Interviewer: The target is a BrnT family toxin from Betaproteobacteria: MRPKHCLIDKGSSMAYIADMEFEWDETKNEACLRERGFDFAYVLKAFVDPDRLVRKDHRWDYGEDRFQLMGVVEERVFVVIYTVRKRAVRIISARKANSREVTQYENNASES

The starting nanobody, numbered sequentially along its chain, is: DVQLVESGGGLVQAGGSLRLSCAASGFTINDNIMYWGRQAPGKGREWVSGIIASLNIIAYASSVKGRFTISRDNAKNTLYLQMNNLKPEDTALYYCARTLGFTDPRLYWGQGTQVTVSS

The two are predicted to dock like this:
Amino acid sequence: MRPKHCLIDKGSSMAYIADMEFEWDETKNEACLRERGFDFAYVLKAFVDPDRLVRKDHRWDYGEDRFQLMGVVEERVFVVIYTVRKRAVRIISARKANSREVTQYENNASES
Amino acid sequence: DVQLVESGGGLVQAGGSLRLSCAASGFTINDNIMYWGRQAPGKGREWVSGIIASLNIIAYASSVKGRFTISRDNAKNTLYLQMNNLKPEDTALYYCARTLGFTDPRLYWGQGTQVTVSS
Repeated sequence: MRPKHCLIDKGSSMAYIADMEFEWDETKNEACLRERGFDFAYVLKAFVDPDRLVRKDHRWDYGEDRFQLMGVVEERVFVVIYTVRKRAVRIISARKANSREVTQYENNASES
Repeated sequence: DVQLVESGGGLVQAGGSLRLSCAASGFTINDNIMYWGRQAPGKGREWVSGIIASLNIIAYASSVKGRFTISRDNAKNTLYLQMNNLKPEDTALYYCARTLGFTDPRLYWGQGTQVTVSS
């Protein structure tokens, strides 16, 4: 029997997220915790929000696309900037949403 | 063909327990973000719980936290919702749903299974 990370949850998936993991710059994570009172691990639950808003920046010249997530953790809207790599989702930054962003989230959530 | 089939609903007394199942076909639940939602009569659909199955990242709505547990069995390609200490306000049609990944927020819902909690 393999450890908890049985890759195996097979299921013949192709473009699956089974091998994905979250990653980040630990210095930025520590600064976020110190300056904002939460760390990047805390906001990962925002990705589970079924009403999350996701935007892509199409003006990226080269390298990785960046995405902005607005999603709820414990009844508060967060803004998370991230990139998607072949085997990882990289968190670039995270903060609490401001009042305009909360309104935007709430308006679009009723449409989802 | 993609399909989500919920089961395990029924009538239960307040304080009781039920376990809902969502059998998935046409895709692998471990490759998806999976959800339970519910809709009470005359109300909109509300999310209950979600899981990024491959990473075991789980969230709950505040109204069910501590009473409900989401889980899955990848070998059976099935999502579960264990509901304990049920209350009359938990009465609703319960749905599972999925989305493909981290960049596409669209949801694909099942048909639902009815849970009725009597006082």

All structures and binding effects here are computed predictions, with no experimental measurements behind them.

What would you expect the binder substitutions L to I at position 55 and L to P at position 100 to do to binding?

Designer: They are predicted to strengthen it, so both enter the parent sequence. In CDR2, binder I55 rests against target E21 and F22, as leucine does. Position 100, in CDR3, has no lasting contact either way, so the contacts don't explain the gain.

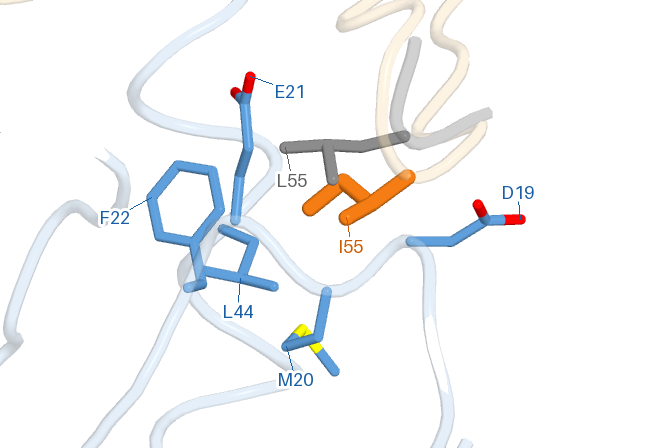
L to I at position 55, with the old side chain gray, the new one orange, and target residues including E21 and F22 blue. Dashes in these pictures mark polar contacts in a single prediction; the description keeps to bonds found in a majority of the models.

Interviewer: Would Y to M at position 35 with F to L at position 102 hurt the binder's grip?

Designer: Yes, predicted binding weakens. In CDR1, M35 still touches target V48 and P50 but loses tyrosine's hydrogen bonds to the V48 backbone and R52. Binder L102 gives up target F22 and F47 while gaining M20. Either loss could matter.

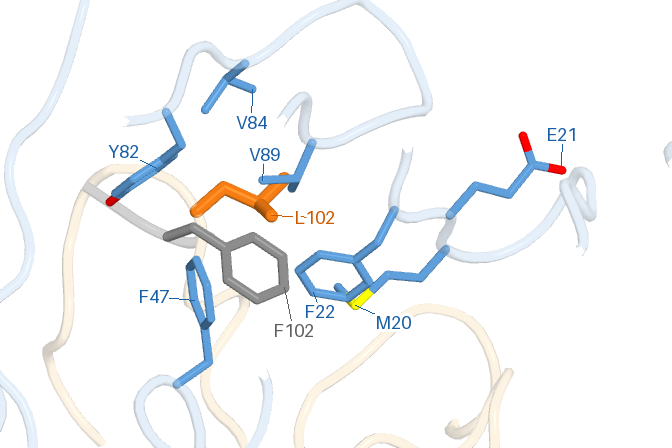
F to L at position 102, near target M20, F22 and F47.

Interviewer: Where does I to F at position 55 with F to L at position 102 land relative to the parent sequence?

Designer: On par in the predictions, so neither is kept. The binder shifts, its F55 adds target I17 and M20, and its L102 trades target F47 and V89 for A15, I17 and M20. Gains and losses may cancel.

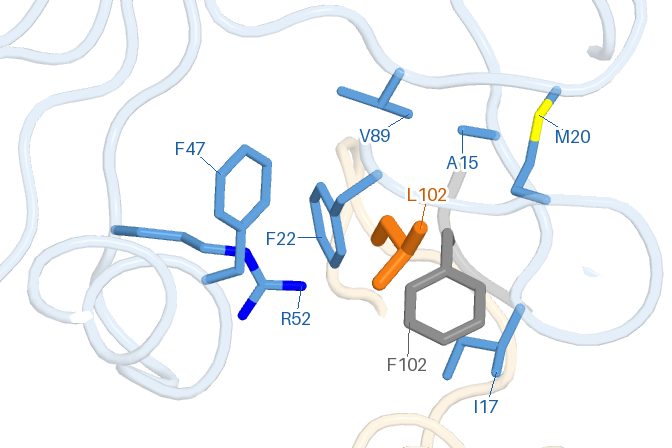
F to L at position 102, near target A15, I17 and F47, with the old binder overlaid on the new pose.

Interviewer: What should N to R at position 30 and G to L at position 50 do to binding?

Designer: They are expected to weaken it greatly. No reliable bound arrangement emerges. Binder N30 has no steady contact, while G50, in CDR2, grazes target V48, so leucine may not fit there, though the two effects aren't separated.

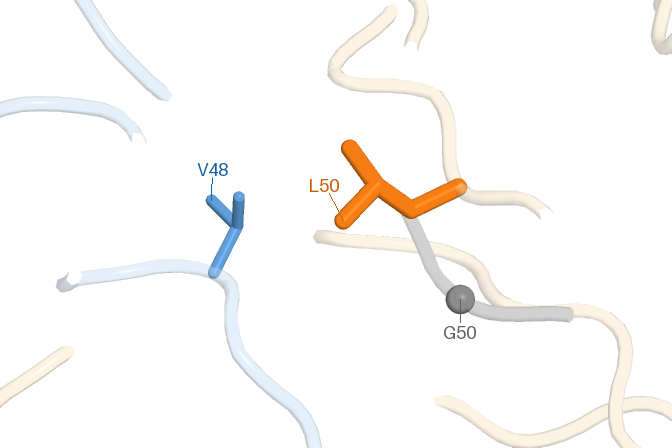
G to L at position 50, beside target V48.

Interviewer: Would G to Y at position 50 with L to V at position 107 loosen the grip?

Designer: Yes, severely, by prediction, and the binder can't be placed with confidence. Crowding near target V48 is again plausible, although shortening binder L107 could also cost its contact with target P50.

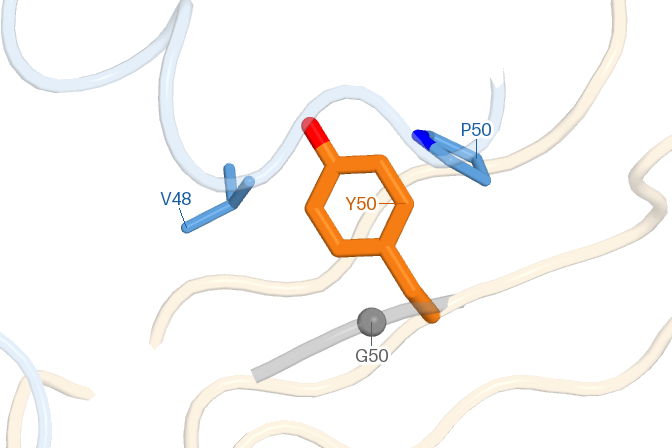
G to Y at position 50, near target V48 and P50.

Interviewer: Where does the trial of S to N at position 54 and I to L at position 58 land?

Designer: Below the parent sequence, as modelled. Binder S54 skims target D19, whereas N54 hydrogen-bonds to the target's M20 backbone. Position 58 only brushes target K45 either way. These contacts leave the decline unexplained.

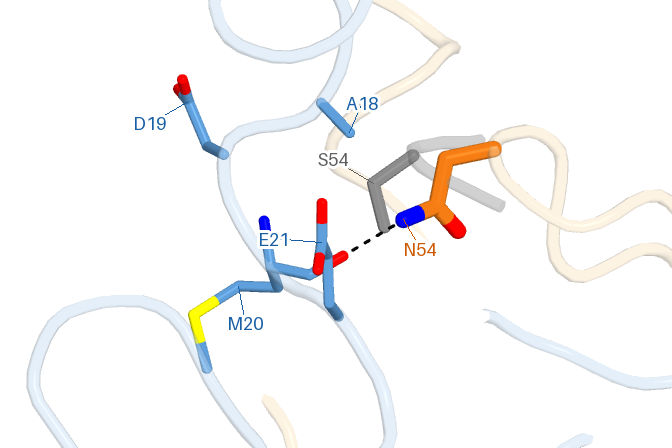
S to N at position 54, near target D19 and M20.

Interviewer: What do you expect from S to A at position 54 and I to F at position 55?

Designer: Stronger predicted binding, and both are carried forward. Binder A54 meets target I17, while F55 keeps target E21 and F22 and adds M20. Binder F102 also reaches I17. Together, the substitutions may cover this largely nonpolar patch better.

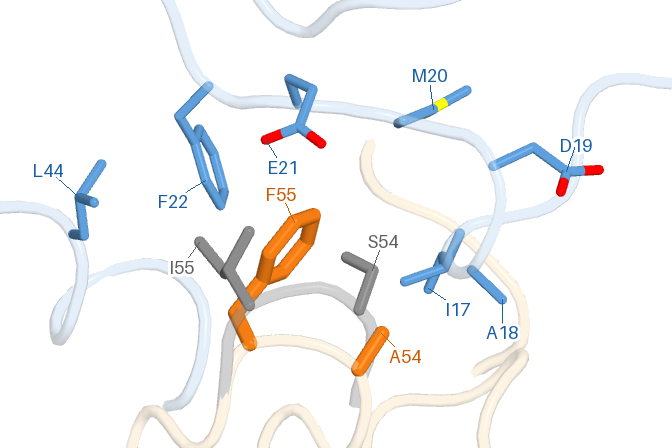
S to A at position 54 and I to F at position 55, near target I17, M20 and F22.

Interviewer: Would I to T at position 52 with I to L at position 57 hurt binding?

Designer: Yes, the predicted loss is large. Binder I52 sits against target V48, which the smaller, polar threonine hardly reaches. Binder L57 exchanges target K45 for V48. The pose moves, and binder D31 and A54 lose contacts, suggesting that one or both isoleucines help seat the nanobody.

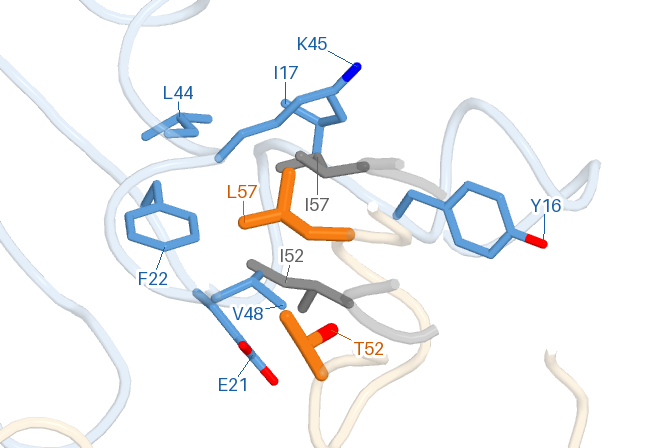
I to T at position 52 and I to L at position 57, near target F22, L44 and V48.

Interviewer: How does T to G at position 103 with D to N at position 104 compare with the parent sequence?

Designer: It comes out above it in the predictions, and both are kept. Position 103 gives up target F67 and V84 for a backbone hydrogen bond to R52. Binder N104, unlike aspartate, lies against target V54 and hydrogen-bonds to its backbone. Glycine's flexibility and asparagine's hydrogen-donating amide may jointly help CDR3 settle.

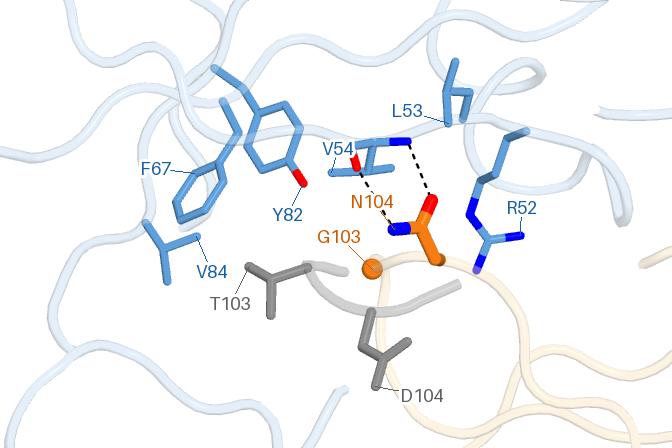
T to G at position 103 and D to N at position 104, near target R52, V54 and F67.

Interviewer: What would G to Y at position 50 and I to V at position 57 do?

Designer: They are predicted to weaken binding sharply, with no dependable pose. Valine might reduce binder I57's packing against target F22, L44 and K45, but bulk at binder position 50 is the recurring suspect.

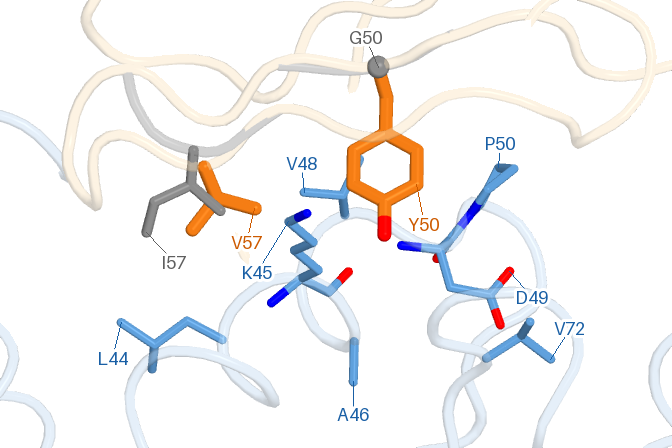
G to Y at position 50 and I to V at position 57, overlaid on the earlier pose near target L44 and V48.

Interviewer: Would I to L at position 29 with N to D at position 104 hurt the grip?

Designer: Yes, weaker binding is expected. Position 29 has no stable contact either way. Binder D104 loses target V54, and G103 loses its bond to target R52. That fits a need for the amide, since aspartate cannot act as a hydrogen-bond donor through its side chain.

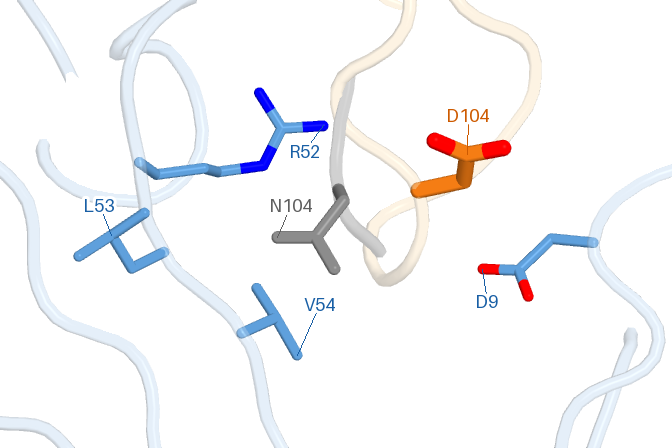
N to D at position 104, near target R52 and V54.

Interviewer: Where does I to V at position 33 with I to Q at position 57 land?

Designer: Far below the parent sequence, by prediction. Position 33 makes only glancing contacts either way. Binder Q57 keeps target L44 but loses F22 and K45, and binder D31 loses its salt bridge to target R2. Polar glutamine probably suits that packing site poorly.

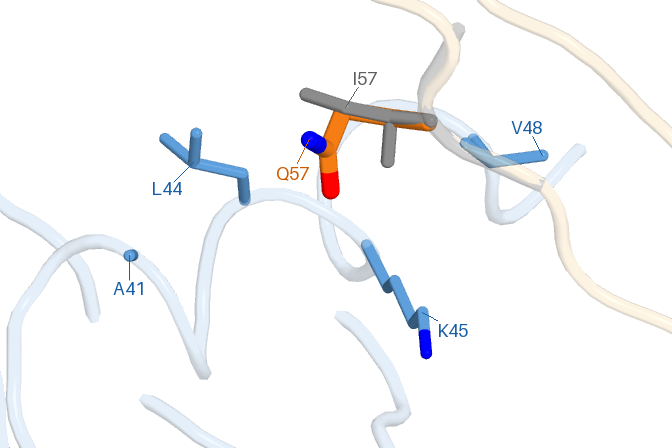
I to Q at position 57, near target L44 and K45, with the old binder overlaid on the new pose.

Interviewer: What do you expect from F to M at position 27 and D to W at position 31?

Designer: Much weaker binding, as modelled. In CDR1, binder M27 loses target P3. W31 reaches target I17 and M20 but gives up Y16 and the R2 salt bridge, and the binder shifts. The new nonpolar contacts apparently don't compensate.

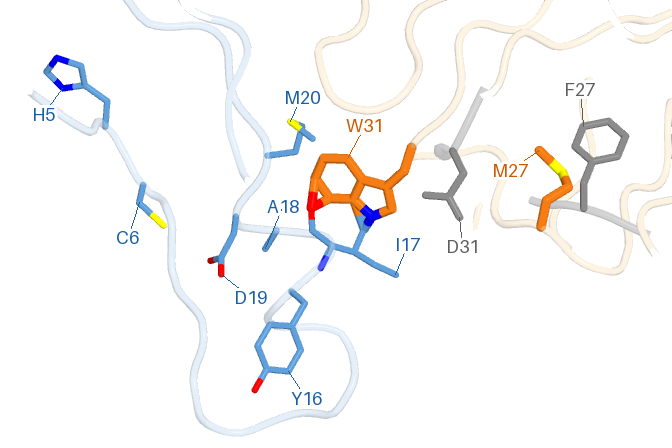
F to M at position 27 and D to W at position 31, near target Y16, I17 and M20.

Interviewer: Would G to A at position 26 with R to N at position 98 weaken binding?

Designer: No, predicted binding holds steady, and the parent sequence stays. Position 26 remains marginal, near target P3. Binder N98 loses arginine's hydrogen bond to target H5, suggesting that bond is dispensable.

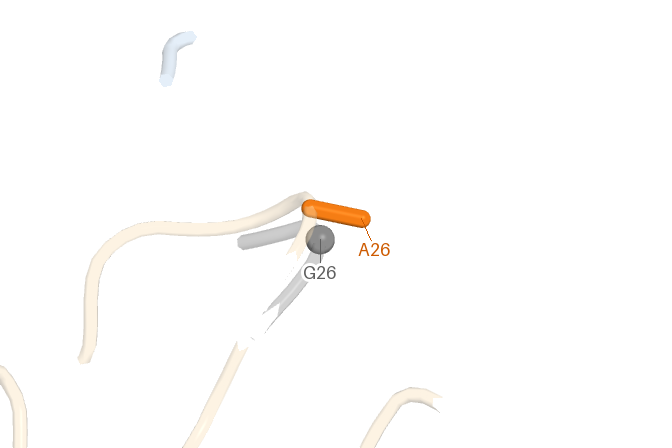
G to A at position 26, with no target residue close enough to draw.

Interviewer: Where does the trial of G to Q at position 50 and I to W at position 57 land?

Designer: Far below the parent sequence, as computed, with no convincing placement. Glutamine may crowd target V48, and tryptophan may be too large for the site binder I57 fills beside target L44.

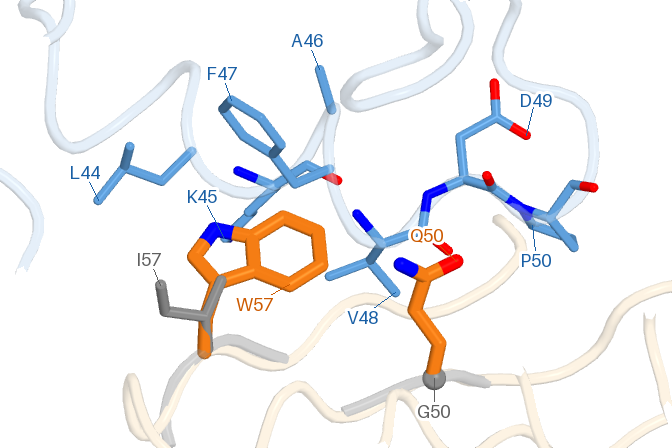
G to Q at position 50 and I to W at position 57, overlaid on the earlier pose near target L44, K45 and V48.

Interviewer: What would you expect from Y to F at position 35 and G to Q at position 103?

Designer: Weaker predicted binding. Binder F35 still meets target V48 and P50 but, lacking the hydroxyl, loses the hydrogen bonds to V48 and R52. Binder Q103 trades its backbone bond to target R52 for packing against F67 and V84. Either change could be responsible.

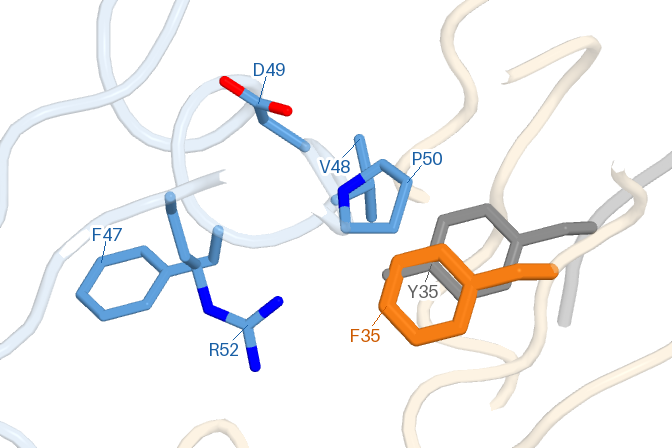
Y to F at position 35, near target V48, P50 and R52.

Interviewer: Would P to Q at position 100 with P to A at position 105 hurt the grip?

Designer: No, computed binding stays about level, and neither is adopted. Binder Q100 loses target C6, while A105 keeps target P50 but loses R52. Neither proline appears essential here.

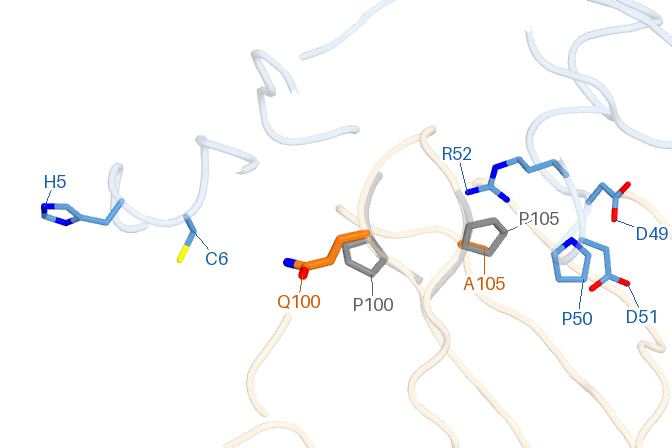
P to Q at position 100 and P to A at position 105, near target C6, P50 and R52.

Interviewer: Where does I to V at position 52 with G to Y at position 103 land?

Designer: Below the parent sequence in the predictions. Binder V52 loses target F47 and only skims V48. Binder Y103 lies against target V54, K56 and F67 but loses the bond to R52, and binder N104 loses target V54. Tyrosine may displace its neighbor, though the shorter valine could also contribute.

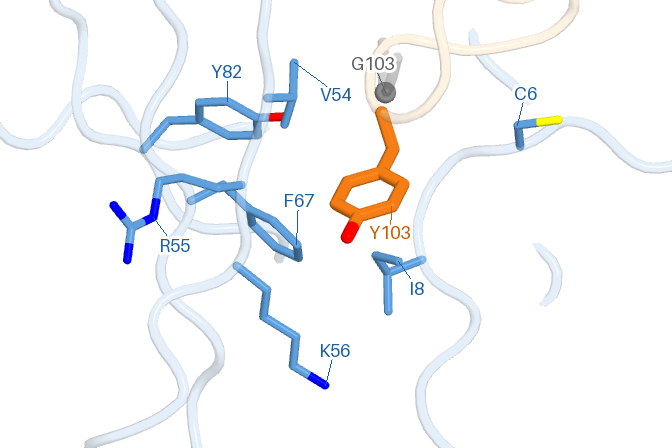
G to Y at position 103, near target V54, K56 and F67.

Interviewer: What should F to L at position 55 and A to S at position 59 do?

Designer: They are expected to weaken binding. Binder L55 keeps target F22 but loses I17, M20 and E21, while position 59 touches target V48 either way. Losing the ring's broad coverage seems the likelier cause.

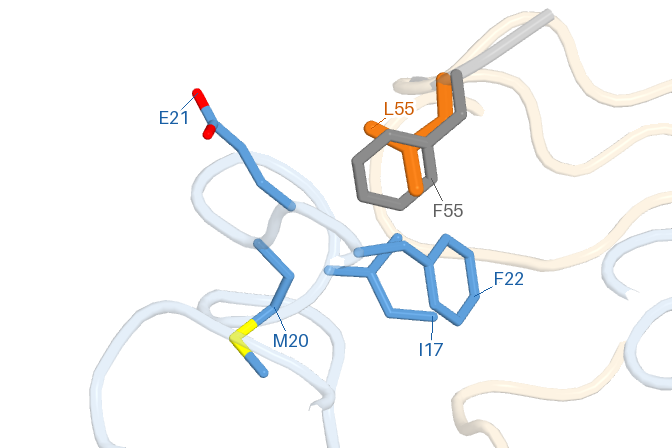
F to L at position 55, near target I17, M20, E21 and F22.

Interviewer: Which design is best overall?

Designer: The one carrying S to A at position 54, L to F at position 55, L to P at position 100, T to G at position 103 and D to N at position 104. It is predicted to bind far better than the start, with a confidently modelled interface. Its sequence is: DVQLVESGGGLVQAGGSLRLSCAASGFTINDNIMYWGRQAPGKGREWVSGIIAAFNIIAYASSVKGRFTISRDNAKNTLYLQMNNLKPEDTALYYCARTPGFGNPRLYWGQGTQVTVSS

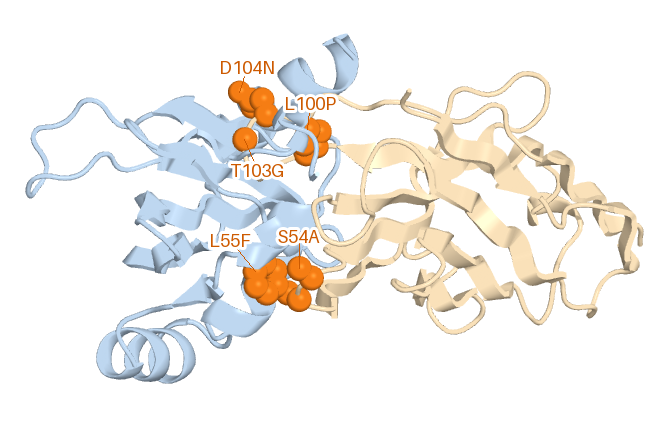
The whole final complex, with the target pale blue, the binder pale orange, and side chains that differ from the start as orange spheres.

Interviewer: What does this target want from a binder?

Designer: The predictions favor nonpolar coverage of target I17, M20, F22, L44, F47 and V48, supplied by binder I52, I57, F55 and F102, with a small alanine at position 54. Leucine at 102 keeps pace only when paired with phenylalanine at 55.

They also favor polar anchors: binder Y35's hydroxyl for target V48 and R52, binder D31's charge for target R2, and binder G103 and N104 for hydrogen bonds to target R52 and V54. Binder positions 26, 98, 100 and 105 look more tolerant.

They argue against bulk at binder positions 50 and 103, aspartate at 104, and replacing I52 or I57, even conservatively. Because the substitutions come in pairs, each preference remains an inference.